Substitutions in a nanobody designed against ribosomal protein uS8

The starting design was a 121-residue nanobody (VHH) modelled against the bacterial small ribosomal subunit protein uS8.

Starting design: EVQLVESGGGLVQPGGSLRLSCAASGSIFRVFYMAWYRQAPGKGRELVAGISGRGYIEYADSVKGRFTISRDNAKNTLYLQMNSLRPEDTAVYYCAFRVQLSPDGPPRAYWGQGTLVTVSS

Target: MSMQDPLADMLTRIRNAQMAEHASVEMPSSKVKAAVAKVLKEEGYITDARVEGEIQKTLIIDLKYYEGKPVIENLKRSSRPGLRTYAGKEGLPKVKGGLGIAIVSTNKGVMTDRAARAAGVGGEILCTVF

Modelled complex:
Amino acid sequence: MSMQDPLADMLTRIRNAQMAEHASVEMPSSKVKAAVAKVLKEEGYITDARVEGEIQKTLIIDLKYYEGKPVIENLKRSSRPGLRTYAGKEGLPKVKGGLGIAIVSTNKGVMTDRAARAAGVGGEILCTVF
Amino acid sequence: EVQLVESGGGLVQPGGSLRLSCAASGSIFRVFYMAWYRQAPGKGRELVAGISGRGYIEYADSVKGRFTISRDNAKNTLYLQMNSLRPEDTAVYYCAFRVQLSPDGPPRAYWGQGTLVTVSS
């Protein structure tokens, strides 16, 4: 595997596709990427996400636009392989004063900062979105 | 369109109580977050209390145990019961909703104009 940060690559592909006003973006799938896409869908940032293929699975994300502007305003990588960022439930960030989200990898799954606090868990902060 | 209108602010003595309301006009398809913020003179705006669309509640440490956030989903109304008020609670209180107005619309934040709470010794 030549990719050092597959999640950073995912976020970059989404940003680039939004700048180009593409309807969708594709990338190699992984469990973590699919879980992040699921949170983005549940929080209303994308229209849909699906995985296709048998041997080499492809994650396909249907991007969301409104009045000619991308719905995702800001998408930032937080933790990375060389400098991972962890927090307990009380240290999870409140993005845009709580009006955005942080996506957190916990022992109970990938979820928003609010869901992680409610479940009484912390974890690795993967990215922030607003 | 949605408009948020706060009410219930006023002048109160230390130890007193106030109940703030924030009513949303217009159609809302989905609520992701509702919250009260406050801004004291010369200070930044800070989160006071929030409740997610799924019902998760959080409070700033400075108000925990004294303030209670609640909502009426049928009326799209957010409440803040403020008890044991202190002079340091003096601020303009704003409500904010992060909502989706239509199935294909974006999740966006909307703000009220604010209601003044003065706690005067």
């Amino acid at each position: 595997m030549s990719m050092q940060d597959p999640l950073a690559d995912m976020l970059t592909r989404i940003r680039n596709a939004q700048m180009a006003e593409h309807a969708s973006v594709e990338m190699p799938s992984s469990k973590v990427k699919a879980a992040v896409a699921k949170v983005l869908k549940e929080e209303g940032y994308i229209t849909d996400a699906r995985v296709e293929g048998e041997i080499q699975k492809t994650l396909i994300i249907d991007l969301k636009y409104y009045e000619g502007k991308p719905v995702i305003e800001n998408l930032k990588r937080s933790s990375r392989p060389g400098l991972r960022t962890y927090a307990g439930k009380e240290g999870l960030p409140k993005v845009k004063g709580g009006l955005g989200i942080a996506i957190v990898s916990t022992n109970k799954g990938v979820m928003t900062d609010r869901a992680a606090r409610a479940a009484g868990v912390g974890g690795e902060i993967l990215c922030t979105v607003f | 369109e949605v408009q948020l209108v706060e009410s219930g602010g006023g002048l109160v003595q230390p130890g007193g109580s106030l109940r703030l309301s924030c009513a949303a006009s217009g159609s809302i398809f989905r609520v992701f977050y509702m919250a009260w913020y406050r801004q004291a003179p010369g200070k930044g705006r800070e989160l006071v209390a929030g409740i997610s669309g799924r019902g998760y509640i959080e409070y700033a440490d400075s108000v925990k145990g004294r303030f209670t956030i609640s909502r009426d989903n049928a009326k799209n109304t957010l409440y803040l019961q403020m008890n044991s008020l202190r002079p340091e609670d003096t601020a303009v209180y704003y409500c904010a909703f992060r909502v989706q107005l239509s199935p294909d619309g974006p999740p966006r934040a909307y703000w009220g104009q604010g209601t003044l709470v003065t706690v005067s010794s």

Residues are numbered sequentially along each chain, not by an antibody scheme. CDR1 lay against the target's Glu42–Gly44, Gly98, Leu99 and Arg114, while CDR2 met Glu42 and the Arg114–Ala118 helix. CDR3 covered the target's Tyr45, Lys64, Tyr66, Val71 and Leu99, and framework residues reached Lys94, Gly97 and Leu99. All structures and binding effects described here were computed, and confirming them would take experiments.

(1) The first design carried p.Arg98Lys/p.Gly105Arg in CDR3. Arg98 had packed against and hydrogen-bonded to the target's Tyr45 and Leu99, and the Gly105 backbone had bonded to target Lys64. Predicted binding was essentially unchanged, so the starting design remained the incumbent, the best so far. Lys98 kept both hydrogen bonds and Arg105 engaged target Tyr66, but binder Pro107 left target Tyr45 and Val71. Gains and losses may have cancelled.

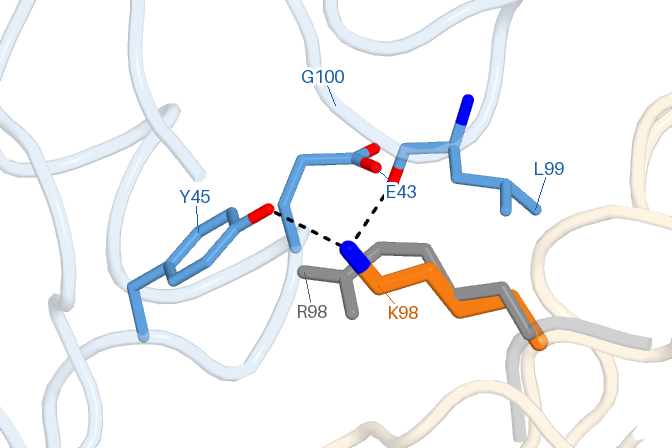
p.Arg98Lys near target Glu43, Tyr45, Leu99 and Gly100, with the old side chain gray, the new one orange and target residues blue. The close-ups each come from a single predicted structure, whose polar contacts are dashed; some don't hold up in repeat predictions, and the text doesn't count them.

(2) p.Pro107Tyr replaced a CDR3 proline resting on the target's Gly44, Tyr45 and Val71. The design ranked worse and was dropped. It could not be placed reliably on the target, perhaps because tyrosine was too bulky or lacked proline's restraint on the loop.

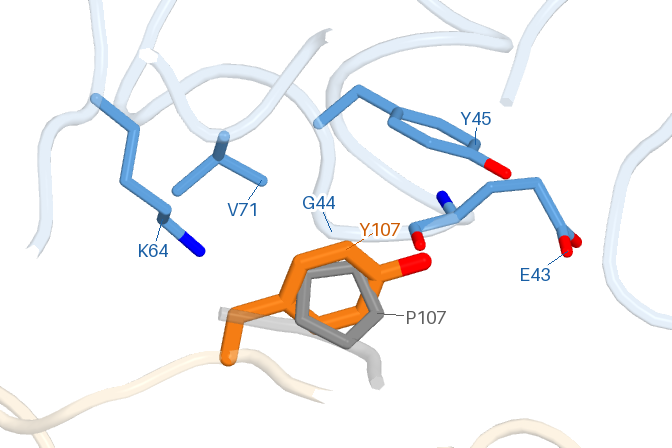
p.Pro107Tyr with target Glu43, Gly44, Tyr45, Lys64 and Val71.

(3) p.Arg54Glu/p.Glu58Asp altered two CDR2 residues that formed salt bridges, Arg54 with target Glu42 and Glu58 with target Arg117. The pair was predicted to strengthen binding, and this design became the incumbent. The shorter Asp58 bridged to both Lys94 and Arg117 of the target, whereas Glu54 gave up the bridge and sat near the like-charged target Glu43. A more acidic CDR2 may have suited the basic patch opposite it, but neither substitution was tested alone.

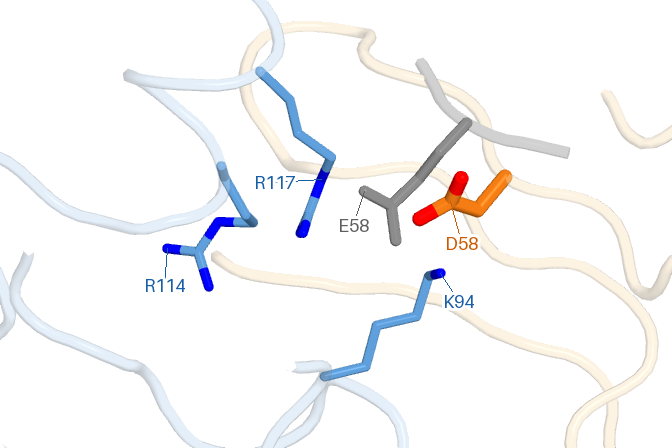
p.Glu58Asp with target Lys94, Arg114 and Arg117.

(4) In CDR1, p.Tyr33Ser removed a ring that lay on the target's Gly98 and Leu99. This was a far poorer predicted binder and was discarded. No dependable binding mode emerged, suggesting that serine was too small to cover this part of the target loop.

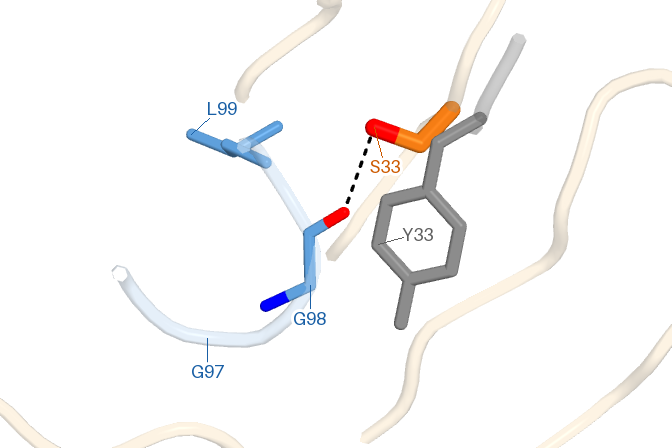
p.Tyr33Ser with target Gly97, Gly98 and Leu99.

(5) p.Tyr33Asp exchanged the same ring over target Gly98 and Leu99 for a carboxylate. The design ranked worse, leaving the incumbent in place. Asp33 formed a salt bridge with target Arg114 but approached the acidic target Glu43. Binder Arg98 also lost target Tyr45, and binder Arg108 lost target Tyr66. The new charge pair apparently did not repay the loss of aromatic packing.

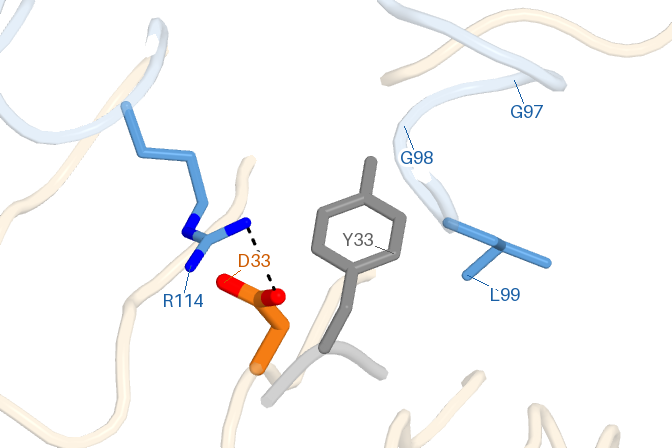
p.Tyr33Asp with target Gly97, Gly98, Leu99 and Arg114.

(6) p.Arg98Lys was made alone, at the arginine that packed against and bonded to target Tyr45 and Leu99. It was predicted to strengthen binding greatly and was carried forward. Lys98 kept the hydrogen bonds to Tyr45 and the Leu99 backbone without the packing. The binder's Phe32 backbone and Ser52 now met target Arg114, and its Tyr56 met target Arg117, although Asp58 lost its bridge to Arg117. The smaller cation may have let the nanobody settle differently against the helix. Design 1 had shown no such gain, but it also carried Arg105 and the original CDR2.

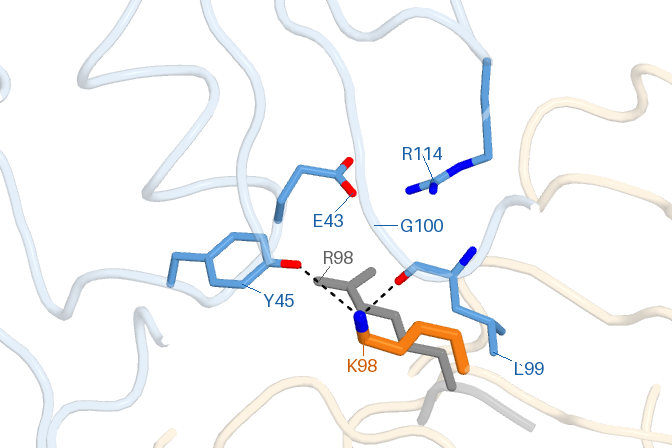
p.Arg98Lys with target Glu43, Tyr45, Leu99, Gly100 and Arg114.

(7) p.Tyr33Leu/p.Ala109Arg changed a CDR1 ring now touching target Gly98 and Arg114 and a CDR3 alanine touching target Leu99. The result was a poorer predicted binder and was not kept. Both new side chains met Leu99, and Arg109 also reached target Phe130. The three helix contacts gained in design 6 disappeared, though others formed. Losing the ring was a plausible cause, as in designs 4 and 5, but Arg109 may have contributed.

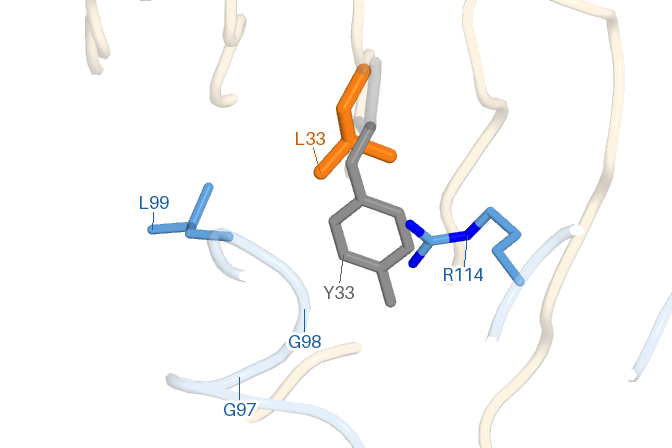
p.Tyr33Leu with target Gly97, Gly98, Leu99 and Arg114.

(8) p.Pro106Leu replaced the CDR3 proline seated on the target's Tyr66 and Val71. The design ranked far worse and was set aside. Leucine touched the same two residues, so local contacts did not explain the drop. Elsewhere the interface shifted, and the Phe32 backbone lost its bond to target Arg114. Proline's rigidity may have mattered more than its nonpolar surface.

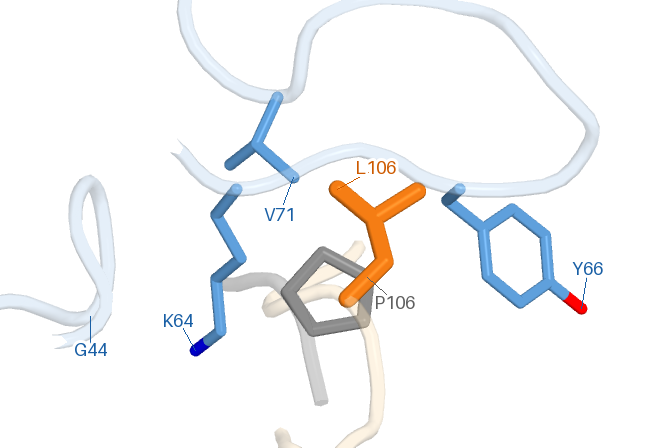
p.Pro106Leu with target Gly44, Lys64, Tyr66 and Val71.

(9) p.Pro103Trp enlarged a CDR3 residue that only grazed target Lys64. The design ranked about level with the incumbent, which was retained. Trp103 made no consistent contact with the target, so its ring probably had little to contribute there.

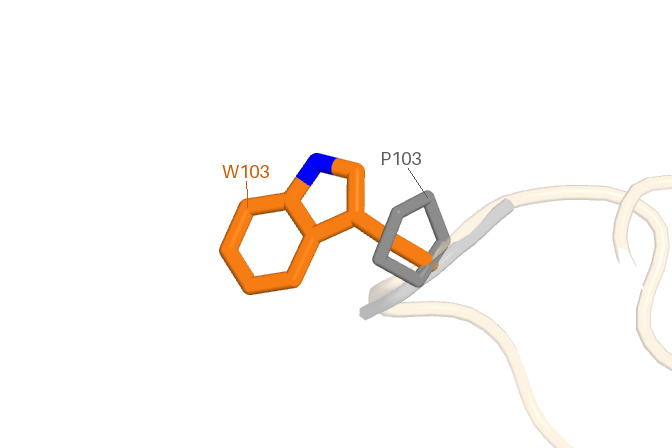
p.Pro103Trp, with no target residue near enough to be drawn.

(10) p.Arg30Asn/p.Ala96Phe changed a CDR1 arginine bonded to the backbone of target Glu42 and a CDR3 alanine against target Leu99. Together they were predicted to weaken binding sharply and were rejected. The nanobody's placement became uncertain. Asparagine may have been too short to reach Glu42, or phenylalanine may have crowded Leu99.

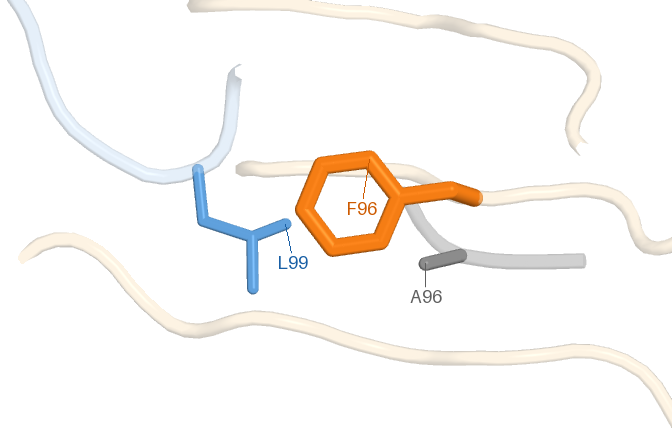
p.Ala96Phe with target Leu99.

(11) p.Phe32Ala/p.Tyr56Arg removed two rings. Phe32 in CDR1 had lain on target Glu43 and bonded through its backbone to target Arg114, while Tyr56 in CDR2 had covered target Arg117 and Ala118. The design ranked far worse and was dropped. Ala32 only brushed Arg114, Arg56 rested on target Ala115 and Ala118, and binder Lys98 lost its bond to target Tyr45. Reduced packing or an added cation beside the basic helix could each have been responsible.

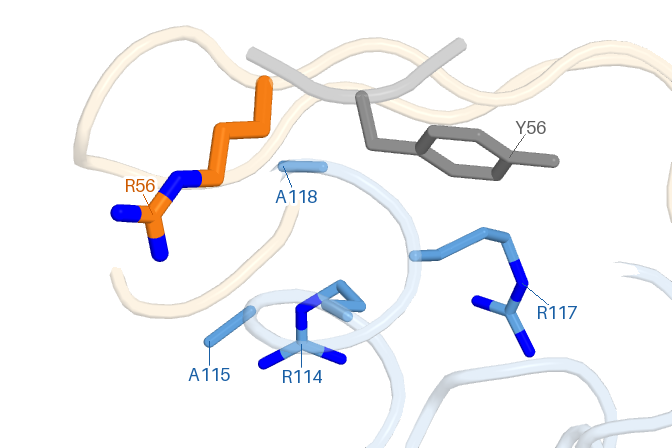
p.Tyr56Arg with target Arg114, Ala115, Arg117 and Ala118.

(12) p.Pro107Ile replaced the proline that now contacted target Gly44 and Tyr45. It was predicted to weaken binding substantially and was not adopted. Ile107 touched target Glu43 and Gly44 but not Tyr45, and the Phe32 backbone bond to target Arg114 was lost. As with tyrosine, a larger residue without proline's backbone constraint probably fitted poorly.

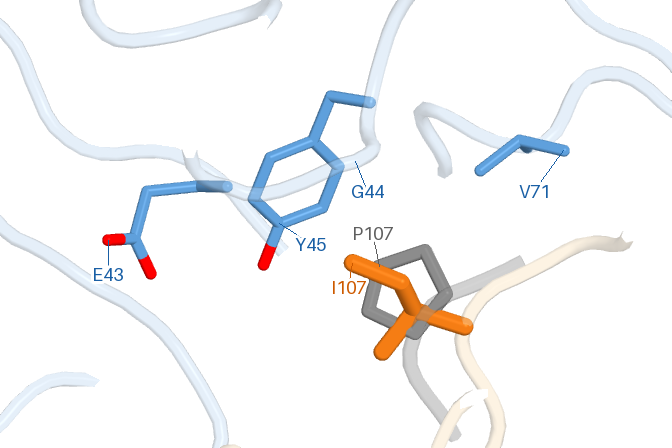
p.Pro107Ile with target Glu43, Gly44, Tyr45 and Val71.

(13) p.Phe32Leu/p.Lys98Asp altered the residue contacting target Glu43 and Arg114 and the lysine bonded to target Tyr45 and Leu99. This far poorer predicted binder was discarded. It had no trustworthy modelled position. A short carboxylate cannot donate lysine's hydrogen bonds, a likely explanation, although the Phe32 ring was lost too.

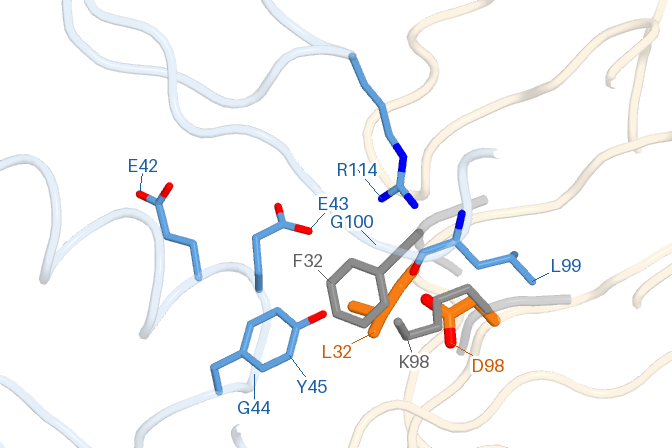
p.Phe32Leu/p.Lys98Asp with target Glu42, Glu43, Gly44, Tyr45, Leu99, Gly100 and Arg114.

(14) p.Glu54Ser/p.Pro107Ile changed the CDR2 glutamate, which lay on target Arg114 and Ala115 close to Glu43, and the proline on target Gly44 and Tyr45. The design ranked far worse, and the incumbent stood. Ser54 had no persistent contact, Ile107 touched only Gly44, and binder Asp58 switched its bridge from target Lys94 to Arg117. Because isoleucine alone had caused a large predicted loss, the effect of Ser54 remained unclear.

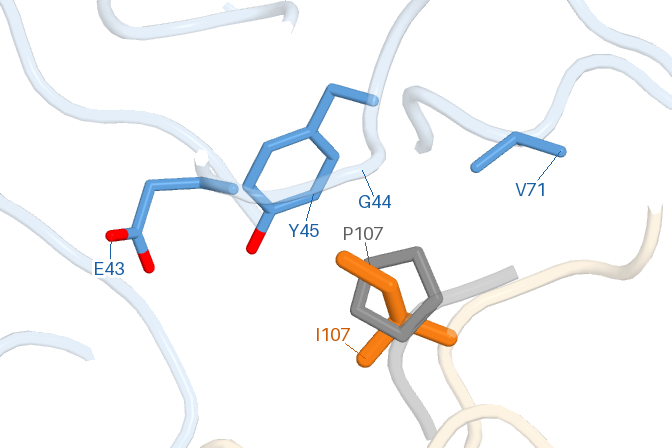
p.Pro107Ile with target Glu43, Gly44, Tyr45 and Val71.

(15) p.Lys98Gln put a neutral amide in place of the lysine bonded to target Tyr45 and the Leu99 backbone. Predicted binding weakened greatly, and the substitution was not kept. Gln98 held on to Leu99 but not Tyr45, and the Phe32 backbone again lost target Arg114. The position appeared to need a long, positively charged donor.

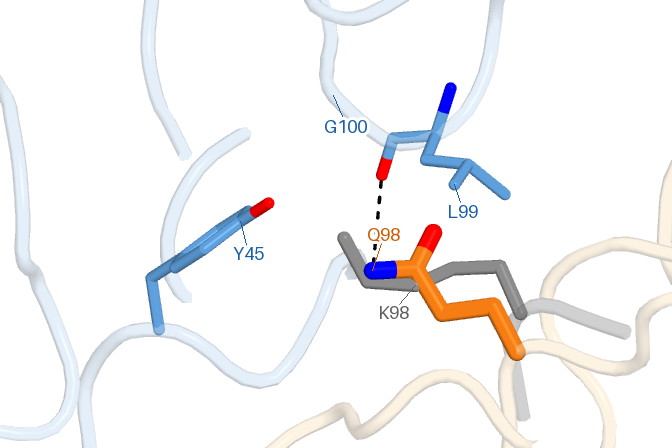
p.Lys98Gln with target Tyr45, Leu99 and Gly100.

The best overall was design 6, carrying p.Arg54Glu/p.Glu58Asp/p.Arg98Lys. It was a far better predicted binder than the start, with a confidently modelled interface.

Final design: EVQLVESGGGLVQPGGSLRLSCAASGSIFRVFYMAWYRQAPGKGRELVAGISGEGYIDYADSVKGRFTISRDNAKNTLYLQMNSLRPEDTAVYYCAFKVQLSPDGPPRAYWGQGTLVTVSS

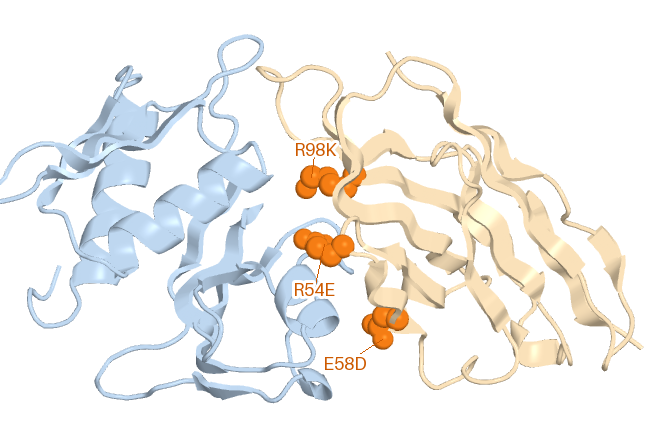
The final complex, with the target pale blue, the binder pale orange and side chains that differ from the start as orange spheres.

Against this target, the predictions favored a cation at binder position 98 bonding to target Tyr45 and the Leu99 backbone, with lysine preferred to arginine once CDR2 was more acidic. They favored Tyr33 over the target's Gly98 and Arg114, and prolines at 106 and 107 against its Tyr66, Val71, Gly44 and Tyr45. Glu54 and Asp58, facing the target's basic helix and Lys94, were supported as a pair. Evidence for keeping binder Arg30, the rings at 32 and 56, and alanines at 96 and 109 beside target Leu99 came only from paired substitutions. The predictions argued against small or acidic residues at 33, loss of the positive charge at 98, and replacing proline 106 or 107 with a larger hydrophobic side chain, while extra bulk at the peripheral position 103 offered no advantage.